Biochemist: The target is thymidylate kinase from Lacticaseibacillus, possibly a single domain of it. The binder is a nanobody, and residues are numbered sequentially along each chain.
Target sequence: MKLVHIIGADGTGKSTICLELENVLHSSHAHDLYRSNPSLHDFIGIYQLPDNEVVAIISQGDLEQIIKKHIVELEKELNVLSLSFPDLDYLVLTSRSKGAGYCFVRNLCDTKIVGTKRLASVNYFPFRTNKLTLNNNTEMDQKNCLRSSYGKHLSSLDRV
Starting nanobody, our first reference: EVQLLESGGGLVQPGGSLRLSCAASGRTSKLRTMGWFRQAPGKGREFVATIAVSTGNTYYGDSVKGRFTISRDNSKNTAYLQMNSLRAEDTAVYYCAAVQRVINEYKNPNEFEYWGQGTQVTVSS

Co-folded model of the target and the binder:
């Protein structure tokens, strides 16, 4: 499994990046297996790519307790689909840049335990968003860099 | 890129038992569902059983429920069909099927991407 970790303080665009990732999945002809909450900002999504890869996104990941709660919810929805965490090719999680939530996501990579399942491998791909709000001159450059980083990450998502 | 190899078919008396095996090879790490279908002479393919690879969830055709058991050995990428209390009506070619795509209609053979060659099961005196 590839763990995509979107990292940044509140208001740095973590949920917006998750929405943009979902839009890029749809532009790549992904099929929605599950989409929680009609709110556009906070959601759990499960998607199937045309090559049969499965992607899950948890857009909200402020505190450790919230991340754990959403992992429990995601595991329940996977089980409804007759899936489990070993079936995920990609898992997108968010957290703050430090603290218990960040450490919890990092520990998933080290232990290879996600929800109730032990995985054969977890490959870690961090993406930091906190630089996007530093100042106006660097904001334009960061937006262009972010769009380029999306292209590279999406290429990684298409790999078998 | 996924190959299915069936074995364990043969001739058996009514009331007897057989165990079919389906060994998967190739890109097996992405298999999500395995199953068994059967075809009697002059009939279409009939759903027998399916198993979800990661959860172990099983489904059975009404004509075989209570008599047949599907199982899987995760370490060997092999599905098994234990057939008990066999009847003449169970005489057919049995096909292993598998799919990498997430599916919701486990009884529909058109949902399955990969098929074995078939193994003959004959139930007669």
């Amino acid at each position: 499994m590839k763990l995509v970790h979107i990292i940044g303080a509140d208001g740095t665009g973590k949920s917006t990046i998750c929405l943009e990732l979902e839009n890029v999945l749809h532009s790549s002809h992904a099929h929605d297996l599950y989409r929680s909450n009609p709110s556009l900002h906070d959601f759990i999504g499960i998607y199937q790519l045309p090559d049969n890869e499965v992607v899950a996104i948890i857009s909200q990941g402020d505190l450790e307790q919230i991340i754990k709660k959403h992992i429990v919810e995601l595991e329940k929805e996977l089980n409804v689909l007759s899936l489990s965490f070993p079936d995920l090719d990609y898992l997108v999680l968010t957290s703050r840049s430090k603290g218990a939530g960040y450490c919890f996501v990092r520990n998933l990579c080290d232990t290879k335990i996600v929800g109730t399942k032990r995985l054969a491998s977890v490959n870690y791909f961090p993406f930091r968003t906190n630089k996007l709000t530093l100042n106006n001159n660097t904001e334009m450059d960061q937006k262009n860099c972010l769009r380029s980083s999306y292209g590279k990450h999406l290429s990684s998502l298409d790999r078998v | 890129e996924v190959q299915l190899l069936e074995s364990g078919g043969g001739l058996v008396q009514p009331g007897g038992s057989l165990r079919l095996s389906c060994a998967a090879s190739g890109r097996t790490s992405k298999l999500r569902t395995m199953g068994w279908f059967r075809q009697a002479p002059g009939k279409g393919r009939e759903f027998v059983a399916t198993i979800a690879v990661s959860t172990g969830n099983t489904y059975y055709g009404d004509s075989v429920k209570g008599r047949f058991t599907i199982s899987r050995d995760n370490s060997k990428n092999t599905a098994y069909l234990q057939m008990n209390s066999l009847r003449a009506e169970d005489t057919a070619v049995y096909y292993c099927a598998a799919v990498q795509r997430v599916i919701n209609e486990y009884k529909n053979p058109n949902e399955f991407e990969y098929w074995g060659q078939g193994t003959q099961v004959t139930v007669s005196s």
Every structure and every binding outcome we discuss is computed; none has been measured. First step: tell me if Val102Ala + Tyr106Arg compromises binding. Both residues sit in CDR3. Val102 packs against the target's Leu33, Gln48 and Leu83, and its backbone hydrogen-bonds to Gln48. Tyr106 hydrogen-bonds to the target's Ser82.

Structural biologist: Yes, predicted binding is compromised, and the reference stays. The model finds no placement it trusts for the variant, so the new contacts can't be read. One likely factor is that alanine is smaller than valine and offers less greasy surface to the target's leucines, but the two changes aren't separated.

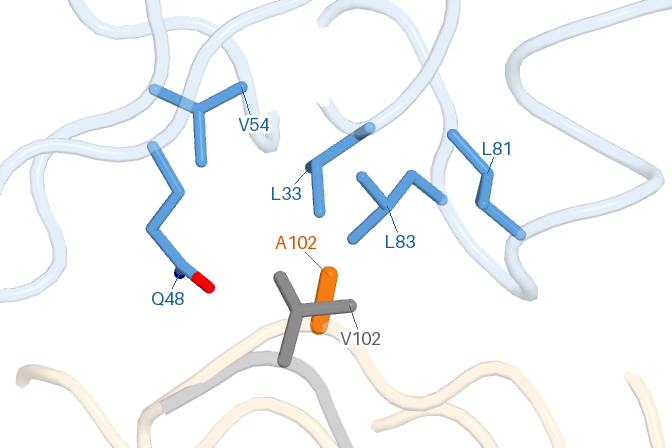
Close-up of Val102Ala, with the old side chain in gray, the new one in orange and the target's Leu33, Gln48, Val54, Leu81 and Leu83 in blue. These views use one predicted model apiece and draw its polar contacts as dashes; the description keeps to bonds found in a majority of the models.

Biochemist: What would you expect if Ser54Asn + Asn57Ala + Val102Tyr + Tyr106Phe were applied to the reference and tested against the target? In CDR2, Ser54 hydrogen-bonds to the target's Ser84, side chain and backbone, and to Asp87, while Asn57 hydrogen-bonds to Ser82. Val102 and Tyr106 are as before.

Structural biologist: Expect weaker binding, going by the prediction, so the reference is unchanged. Again the variant has no reliable pose. Tyrosine is much bulkier than valine and may not fit where Val102 packs, though any of the four changes could contribute.

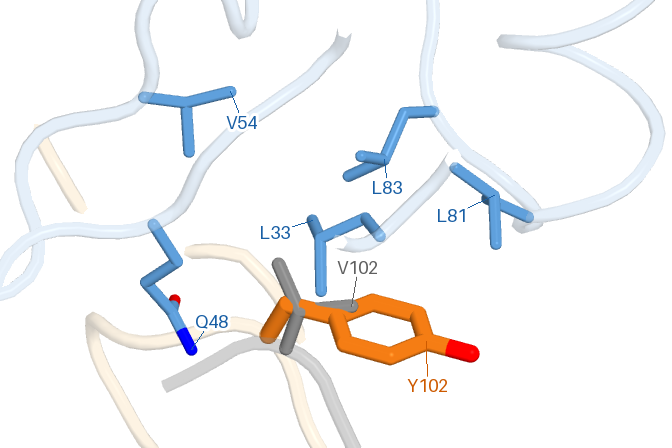
Close-up of Val102Tyr near the target's Leu33, Gln48, Val54, Leu81 and Leu83.

Biochemist: Assess whether the Arg32Leu + Glu113Met variant is likely to gain or lose affinity for the target. Arg32, in CDR1, forms salt bridges with the target's Asp87 and Asp89 and hydrogen-bonds to the backbone of Asn52 and Asp87. Glu113, in CDR3, only grazes Asn52.

Structural biologist: Likely to lose affinity, according to the model; we keep the reference. No dependable contacts emerge for Leu32 or Met113. Leucine can neither pair with the two aspartates nor hydrogen-bond through its side chain, which probably matters more than the slight contact at 113.

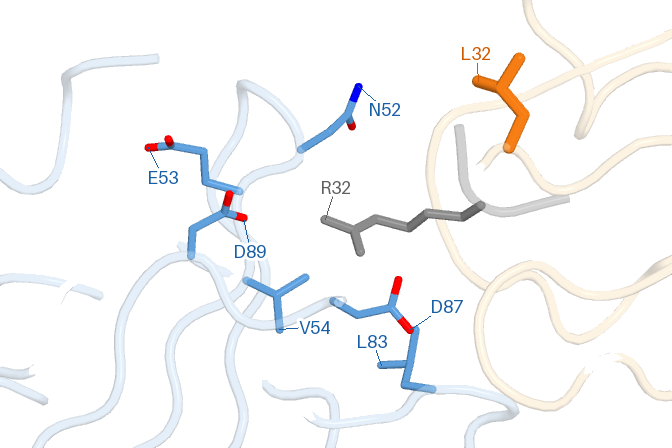
Close-up of Arg32Leu, laid onto the earlier design's pose, near the target's Asn52, Glu53, Val54, Leu83, Asp87 and Asp89.

Biochemist: Tell me if Ser54Leu + Arg101Gln compromises binding. Ser54 makes the hydrogen bonds to Ser84 and Asp87 of the target. Arg101, in CDR3, has only light contact with Gln48 and Asn52.

Structural biologist: Yes, it is predicted to weaken binding, and the reference holds its place. The computed complex is too uncertain to show what replaces the old contacts. Leucine is larger than serine and can't hydrogen-bond through its side chain, a plausible cause, but Arg101Gln comes along with it.

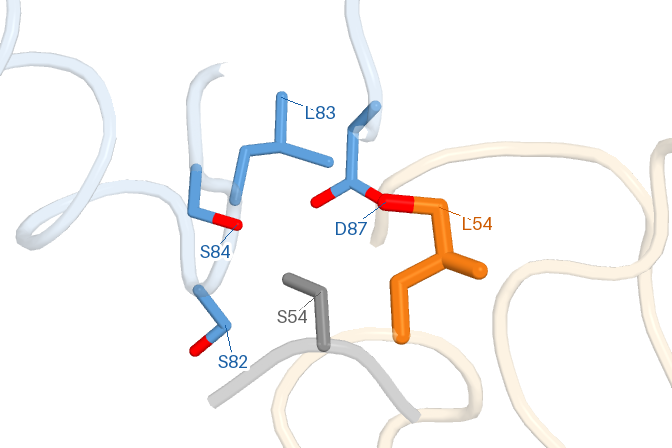
Close-up of Ser54Leu near the target's Ser82, Leu83, Ser84 and Asp87.

Biochemist: What would you expect from Lys30Ala + Ser54His? Lys30, in CDR1, forms salt bridges with the target's Glu53 and Asp89. Ser54 has its usual hydrogen bonds.

Structural biologist: Expect weaker binding, on the computed ranking, with no change of reference. The model can't place this variant with confidence either. Alanine removes the positive charge that faces two acidic target residues, which may well hurt. Histidine is also bulkier than serine, so the blame can't be assigned.

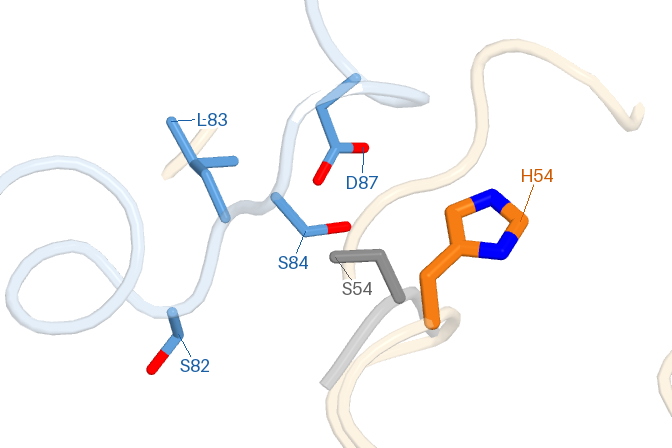
Close-up of Ser54His, laid onto the earlier design's pose, near the target's Ser82, Leu83, Ser84 and Asp87.

Biochemist: Assess whether Lys30Gln + Thr55Ile + Val102Thr + Tyr106Ile is likely to gain or lose affinity. Thr55, in CDR2, packs against the target's Ser82 and Leu83. The other three keep the contacts already described.

Structural biologist: A loss of affinity is predicted, and the reference carries on. There is no trustworthy pose from which to read new contacts. Glutamine is polar but uncharged, so the salt bridges of Lys30 can't form; that is one probable contributor among four changes.

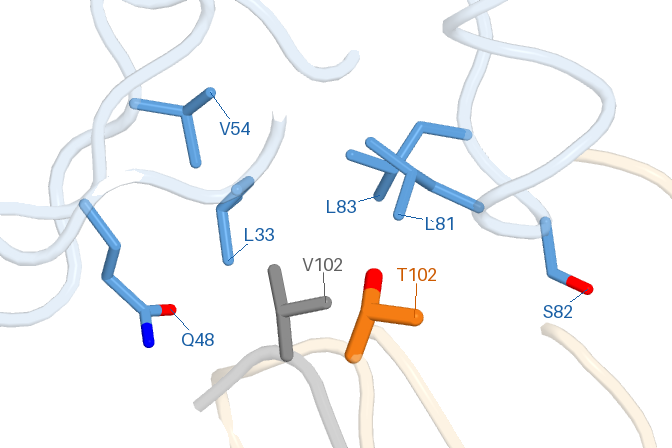
Close-up of Val102Thr, laid onto the earlier design's pose, near the target's Leu33, Gln48, Val54, Leu81, Ser82 and Leu83.

Biochemist: Tell me if Lys30Asn + Gln100Tyr compromises binding. Lys30 holds Glu53 and Asp89 of the target. Gln100, in CDR3, packs against Asn52.

Structural biologist: It does, by prediction, so we stay with the reference. The modelled interface is not firm enough to interpret. Asparagine is shorter than lysine and carries no charge, which suits the target's acidic pair poorly. What tyrosine does at 100 remains unresolved.

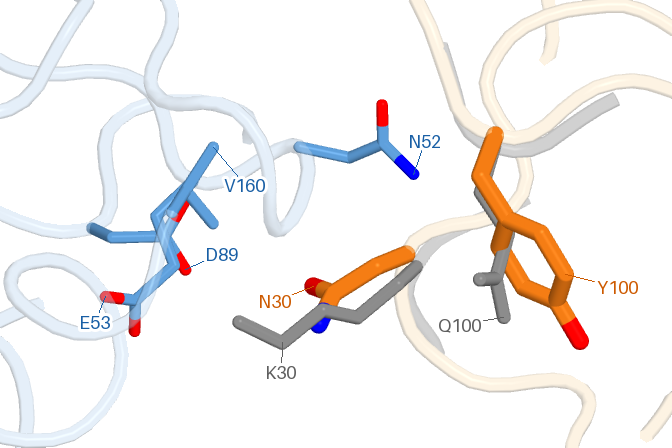
Close-up of Lys30Asn and Gln100Tyr near the target's Asn52, Glu53, Asp89 and Val160.

Biochemist: What would you expect if Ser54Phe + Gln100Leu were applied? Ser54 hydrogen-bonds to the target's Ser84 and Asp87, and Gln100 packs against Asn52.

Structural biologist: Expect a predicted drop in binding; the reference remains. Neither new side chain gets a position the model stands behind. Phenylalanine is large, aromatic and unable to hydrogen-bond through its side chain, a likely mismatch for Ser84 and Asp87. Leucine beside polar Asn52 may add to the problem.

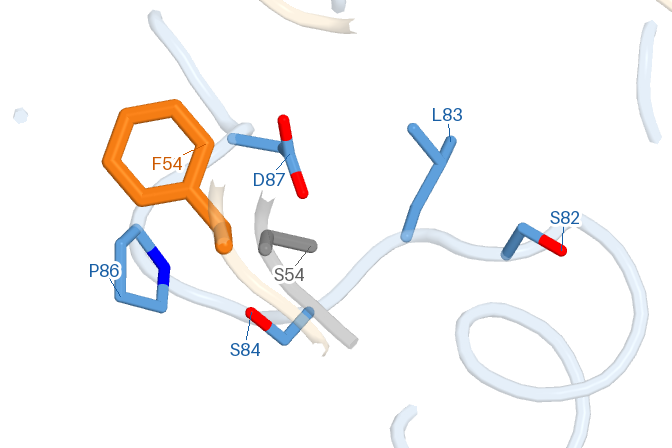
Close-up of Ser54Phe near the target's Ser82, Leu83, Ser84, Pro86 and Asp87.

Biochemist: Assess Lys30Tyr + Ser54Gln + Val102His + Tyr106Phe: likely to gain or lose affinity? All four old residues contact the target: Lys30 at Glu53 and Asp89, Ser54 at Ser84 and Asp87, Val102 at Leu33, Gln48 and Leu83, and Tyr106 at Ser82.

Structural biologist: Likely to lose affinity, in the model's judgment, and nothing is carried forward. The contacts of the variant stay undefined. Polar histidine is probably a poor substitute for valine against leucines, but with four changes at once that is only one candidate.

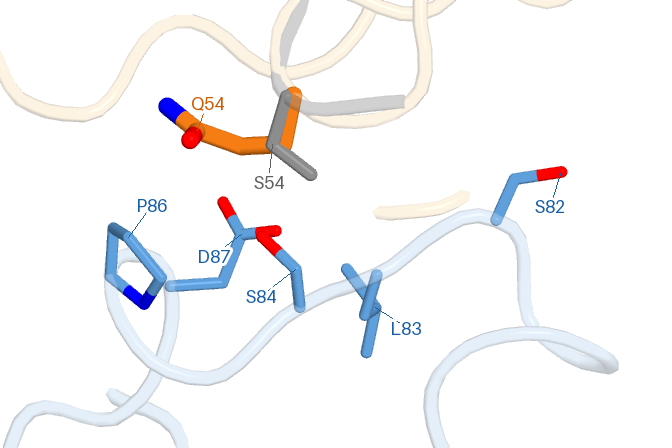
Close-up of Ser54Gln, laid onto the earlier design's pose, near the target's Ser82, Leu83, Ser84, Pro86 and Asp87.

Biochemist: Tell me if Lys30His + Thr55Tyr compromises binding. Lys30 makes the two salt bridges, and Thr55 packs against the target's Ser82 and Leu83.

Structural biologist: Yes, computed binding suffers, and the reference is kept. No confident arrangement comes out for His30 or Tyr55. Histidine is mostly uncharged at neutral pH, so it is a weaker partner for acidic residues than lysine. Tyrosine's extra bulk may also count.

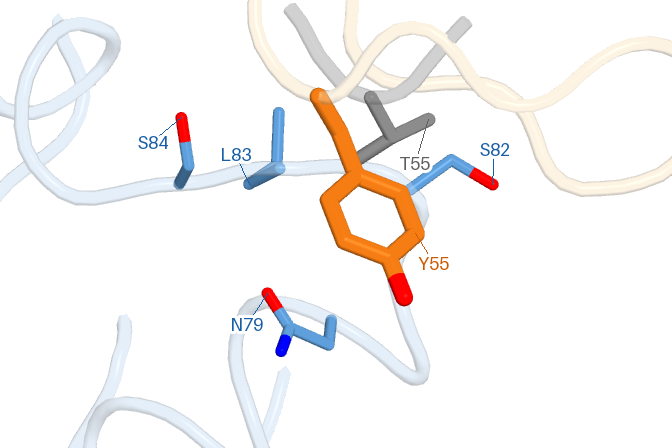
Close-up of Thr55Tyr near the target's Asn79, Ser82, Leu83 and Ser84.

Biochemist: What would you expect if Arg32His + Thr33Val were applied? Arg32 forms its salt bridges with the target's Asp87 and Asp89 and hydrogen-bonds to the backbone of Asn52 and Asp87. Thr33, also in CDR1, has no steady contact with the target.

Structural biologist: Expect stronger binding, as predicted, and this variant becomes the new reference. His32 now hydrogen-bonds to the backbone of the target's Leu81, while Val33 still has no steady contact. Elsewhere, Lys30 loses its salt bridge with Glu53, and Ser54 its hydrogen bond to the backbone of Ser84. On balance contacts are lost, so they don't explain the gain. Histidine does at least keep a polar side chain at 32, which leucine didn't.

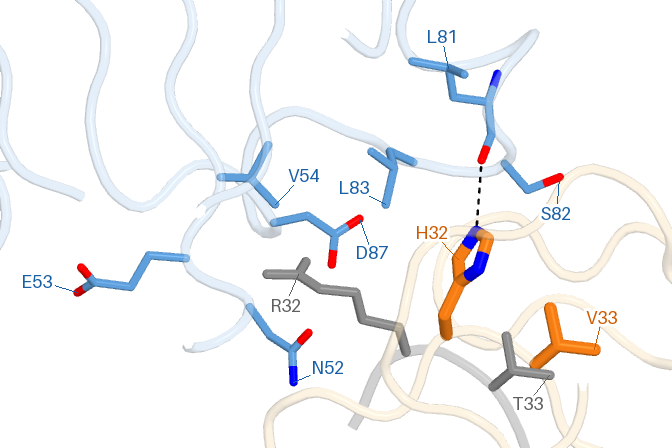
Close-up of Arg32His and Thr33Val near the target's Asn52, Glu53, Val54, Leu81, Ser82, Leu83 and Asp87.

Biochemist: From that new reference, assess whether Leu31Asn + Gln100Ser is likely to gain or lose affinity. Leu31, in CDR1, has no steady target contact, and Gln100 now makes only light contact with the target's Gln48 and Asn52.

Structural biologist: Likely to lose a great deal of affinity, by prediction, so the reference stands. The variant's pose is unreliable. Serine is shorter than glutamine and may reach the target less well, yet such light contacts don't account for so large a loss.

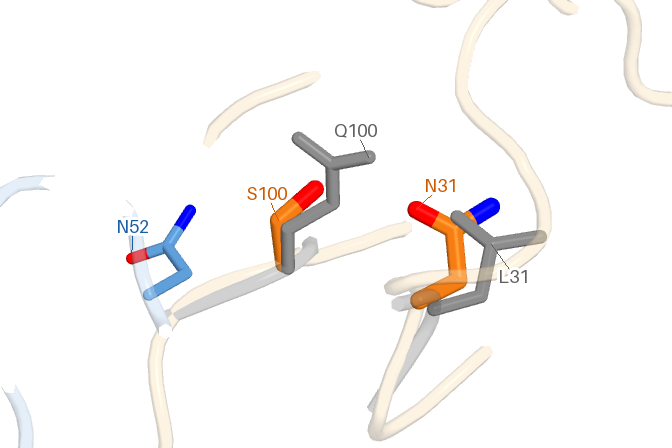
Close-up of Leu31Asn and Gln100Ser near the target's Asn52.

Biochemist: Tell me if His32Arg + Tyr106Pro compromises binding. His32 hydrogen-bonds to the backbone of the target's Leu81, and Tyr106 to Ser82. The first change restores the starting residue at 32.

Structural biologist: Yes, the prediction is weaker binding, and His32 stays in the reference. New contacts can't be assigned. The result is compatible with histidine being preferred at 32, but proline arrives at 106 in the same step, and the contacts don't tell the two apart.

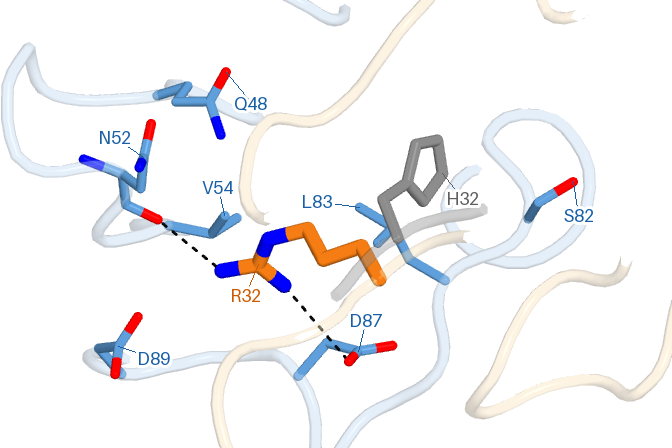
Close-up of His32Arg near the target's Gln48, Asn52, Val54, Ser82, Leu83, Asp87 and Asp89.

Biochemist: What would you expect from Lys30Asn + Ala52Thr + Val102Gln + Tyr106Trp? Lys30 now has one salt bridge, with the target's Asp89. Ala52, in CDR2, grazes Ser82. Val102 and Tyr106 keep their earlier contacts.

Structural biologist: Expect much weaker binding, if the model is right; the reference is untouched. It offers no credible pose. Glutamine is polar and longer than valine, so it probably packs badly against the leucines, and asparagine gives up the charge facing Asp89. Their shares can't be separated.

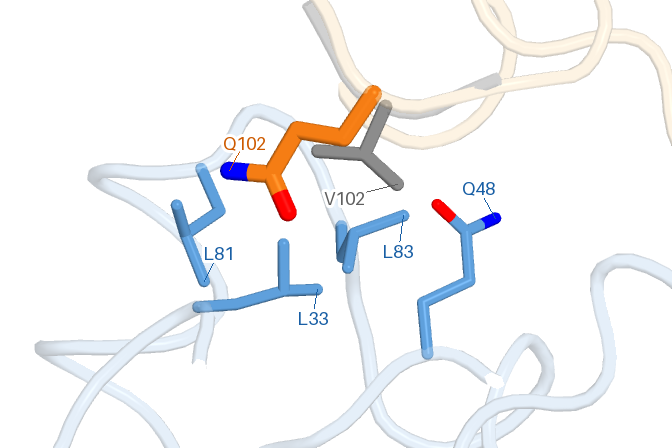
Close-up of Val102Gln, laid onto the earlier design's pose, near the target's Leu33, Gln48, Leu81 and Leu83.

Biochemist: Assess whether Asn57Asp + Gln100Lys is likely to gain or lose affinity. In the current reference, Asn57 only brushes the target's Asn79 and Ser82, and Gln100 has light contact with Gln48 and Asn52.

Structural biologist: Likely to gain affinity, and by a large predicted margin, so this is the new reference. Asp57 hydrogen-bonds to the target's Ser82. Lys100 packs against Asn52, and its backbone hydrogen-bonds to Gln48. Firmer contacts at both positions plausibly explain the gain, though not how it divides between them.

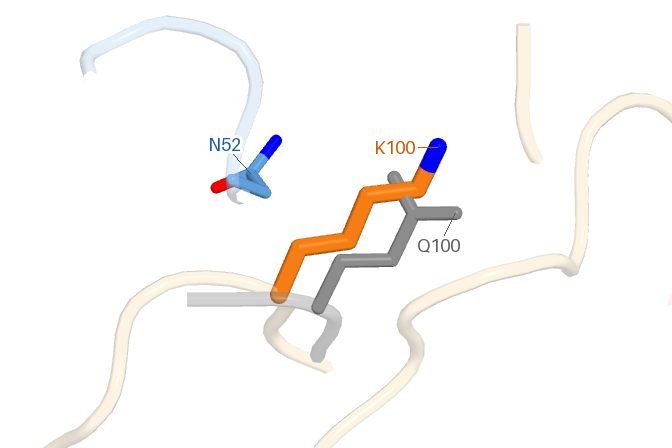
Close-up of Gln100Lys near the target's Asn52.

Biochemist: Tell me if Thr55Ile + Val102Pro compromises binding. Thr55 packs against the target's Ser82 and Leu83. Val102 now packs against Leu33, Gln48, Leu81 and Leu83, with its backbone hydrogen bond to Gln48 intact.

Structural biologist: Yes, severely, in the computed ranking, and the reference is retained. The model loses its confident pose. Proline restricts the backbone at a position whose backbone bonds to the target, a likely source of trouble. Thr55Ile may contribute too.

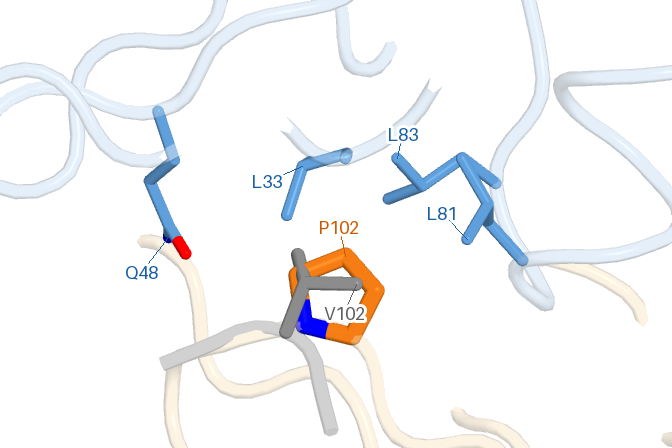
Close-up of Val102Pro near the target's Leu33, Gln48, Leu81 and Leu83.

Biochemist: What would you expect if Tyr59His + Arg101Asn were applied? Tyr59, in CDR2, grazes the target's Ser82, and Arg101 has light contact with Gln48 and Asn52.

Structural biologist: Expect roughly unchanged binding, per the prediction, and the reference isn't replaced. His59 has no steady contact, while Asn101 touches Gln48 and Asn52 as lightly as arginine did. Little contact was at stake, which probably explains the small effect.

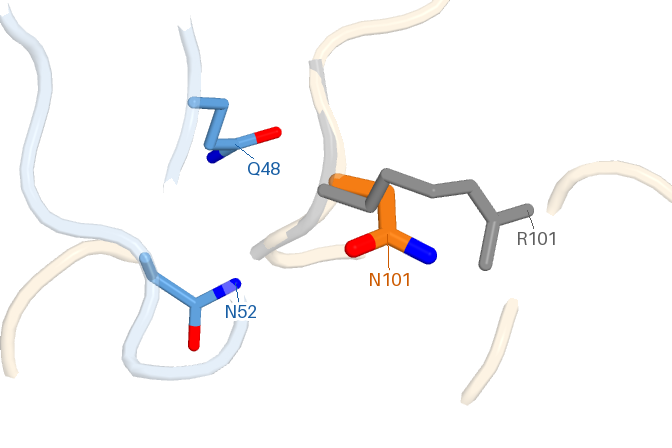
Close-up of Arg101Asn near the target's Gln48 and Asn52.

Biochemist: Assess Asn104Lys + Glu105Arg + Tyr106Gly + Asn110Asp: likely to gain or lose affinity? All four are in CDR3. Asn104 grazes the target's Leu81, Tyr106 hydrogen-bonds to Ser82, and Glu105 and Asn110 have no steady contact.

Structural biologist: Likely to gain affinity, the model says, and the variant becomes the reference. Lys104 lightly touches the target's Val80 and Leu81. Arg105, Gly106 and Asp110 have no steady contact, so the bond to Ser82 from position 106 is gone. Elsewhere, His32 now packs against Leu83. That is a modest exchange, and it doesn't clearly explain the gain or single out one change.

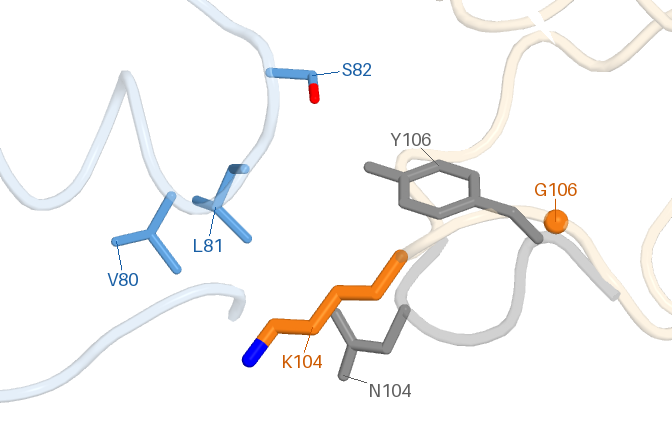
Close-up of Asn104Lys and Tyr106Gly near the target's Val80, Leu81 and Ser82.

Biochemist: Which design is the overall best, and how does it compare with the start?

Structural biologist: It is this last variant, predicted to bind far better than the starting nanobody. It carries Arg32His, Thr33Val, Asn57Asp, Gln100Lys, Asn104Lys, Glu105Arg, Tyr106Gly and Asn110Asp.
Final design: EVQLLESGGGLVQPGGSLRLSCAASGRTSKLHVMGWFRQAPGKGREFVATIAVSTGDTYYGDSVKGRFTISRDNSKNTAYLQMNSLRAEDTAVYYCAAVKRVIKRGKNPDEFEYWGQGTQVTVSS

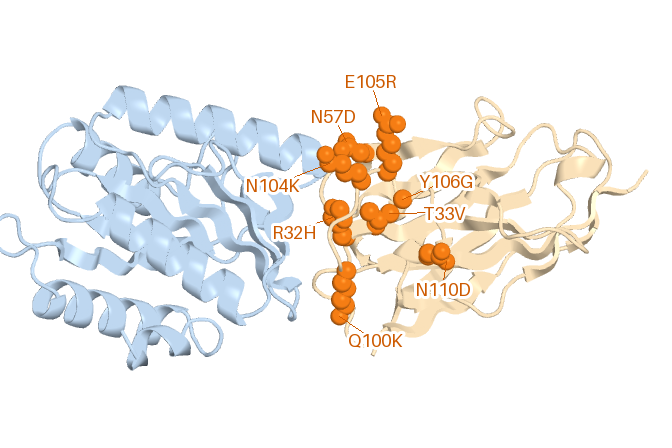
The whole final complex, with the target in pale blue, the binder in pale orange and the side chains that differ from the start as orange spheres.

Biochemist: So what does this target want from a binder?

Structural biologist: The predictions favor a greasy, mid-sized side chain at 102, in the middle of CDR3. Valine there packs against the target's Leu33, Gln48, Leu81 and Leu83. Alanine, tyrosine, threonine, histidine, glutamine and proline all appear in losing steps.

In CDR1, they favor a positive charge at 30, where lysine pairs with the target's Asp89. Every uncharged or mostly uncharged replacement sits in a losing variant. At 32, histidine looks better than arginine, and leucine looks poor.

In CDR2, a small polar residue seems best at 54: serine reaches Asp87, and all five larger replacements coincide with losses. Threonine at 55 is worth keeping against Ser82 and Leu83, since isoleucine and tyrosine appear only in losing steps. Aspartate at 57 suits Ser82. At 100, lysine is favored beside Asn52 over glutamine, and tyrosine, leucine and serine do badly in company.

Position 106 is a caution: tyrosine's hydrogen bond to Ser82 looks dispensable, because the glycine variant gains without it. Position 101 seems tolerant of asparagine.

What to avoid, then, is bulk at 54, lost charge at 30, and polar, undersized or oversized side chains at 102. All of this keeps one doubt: every step combines changes, so no single residue's effect is isolated.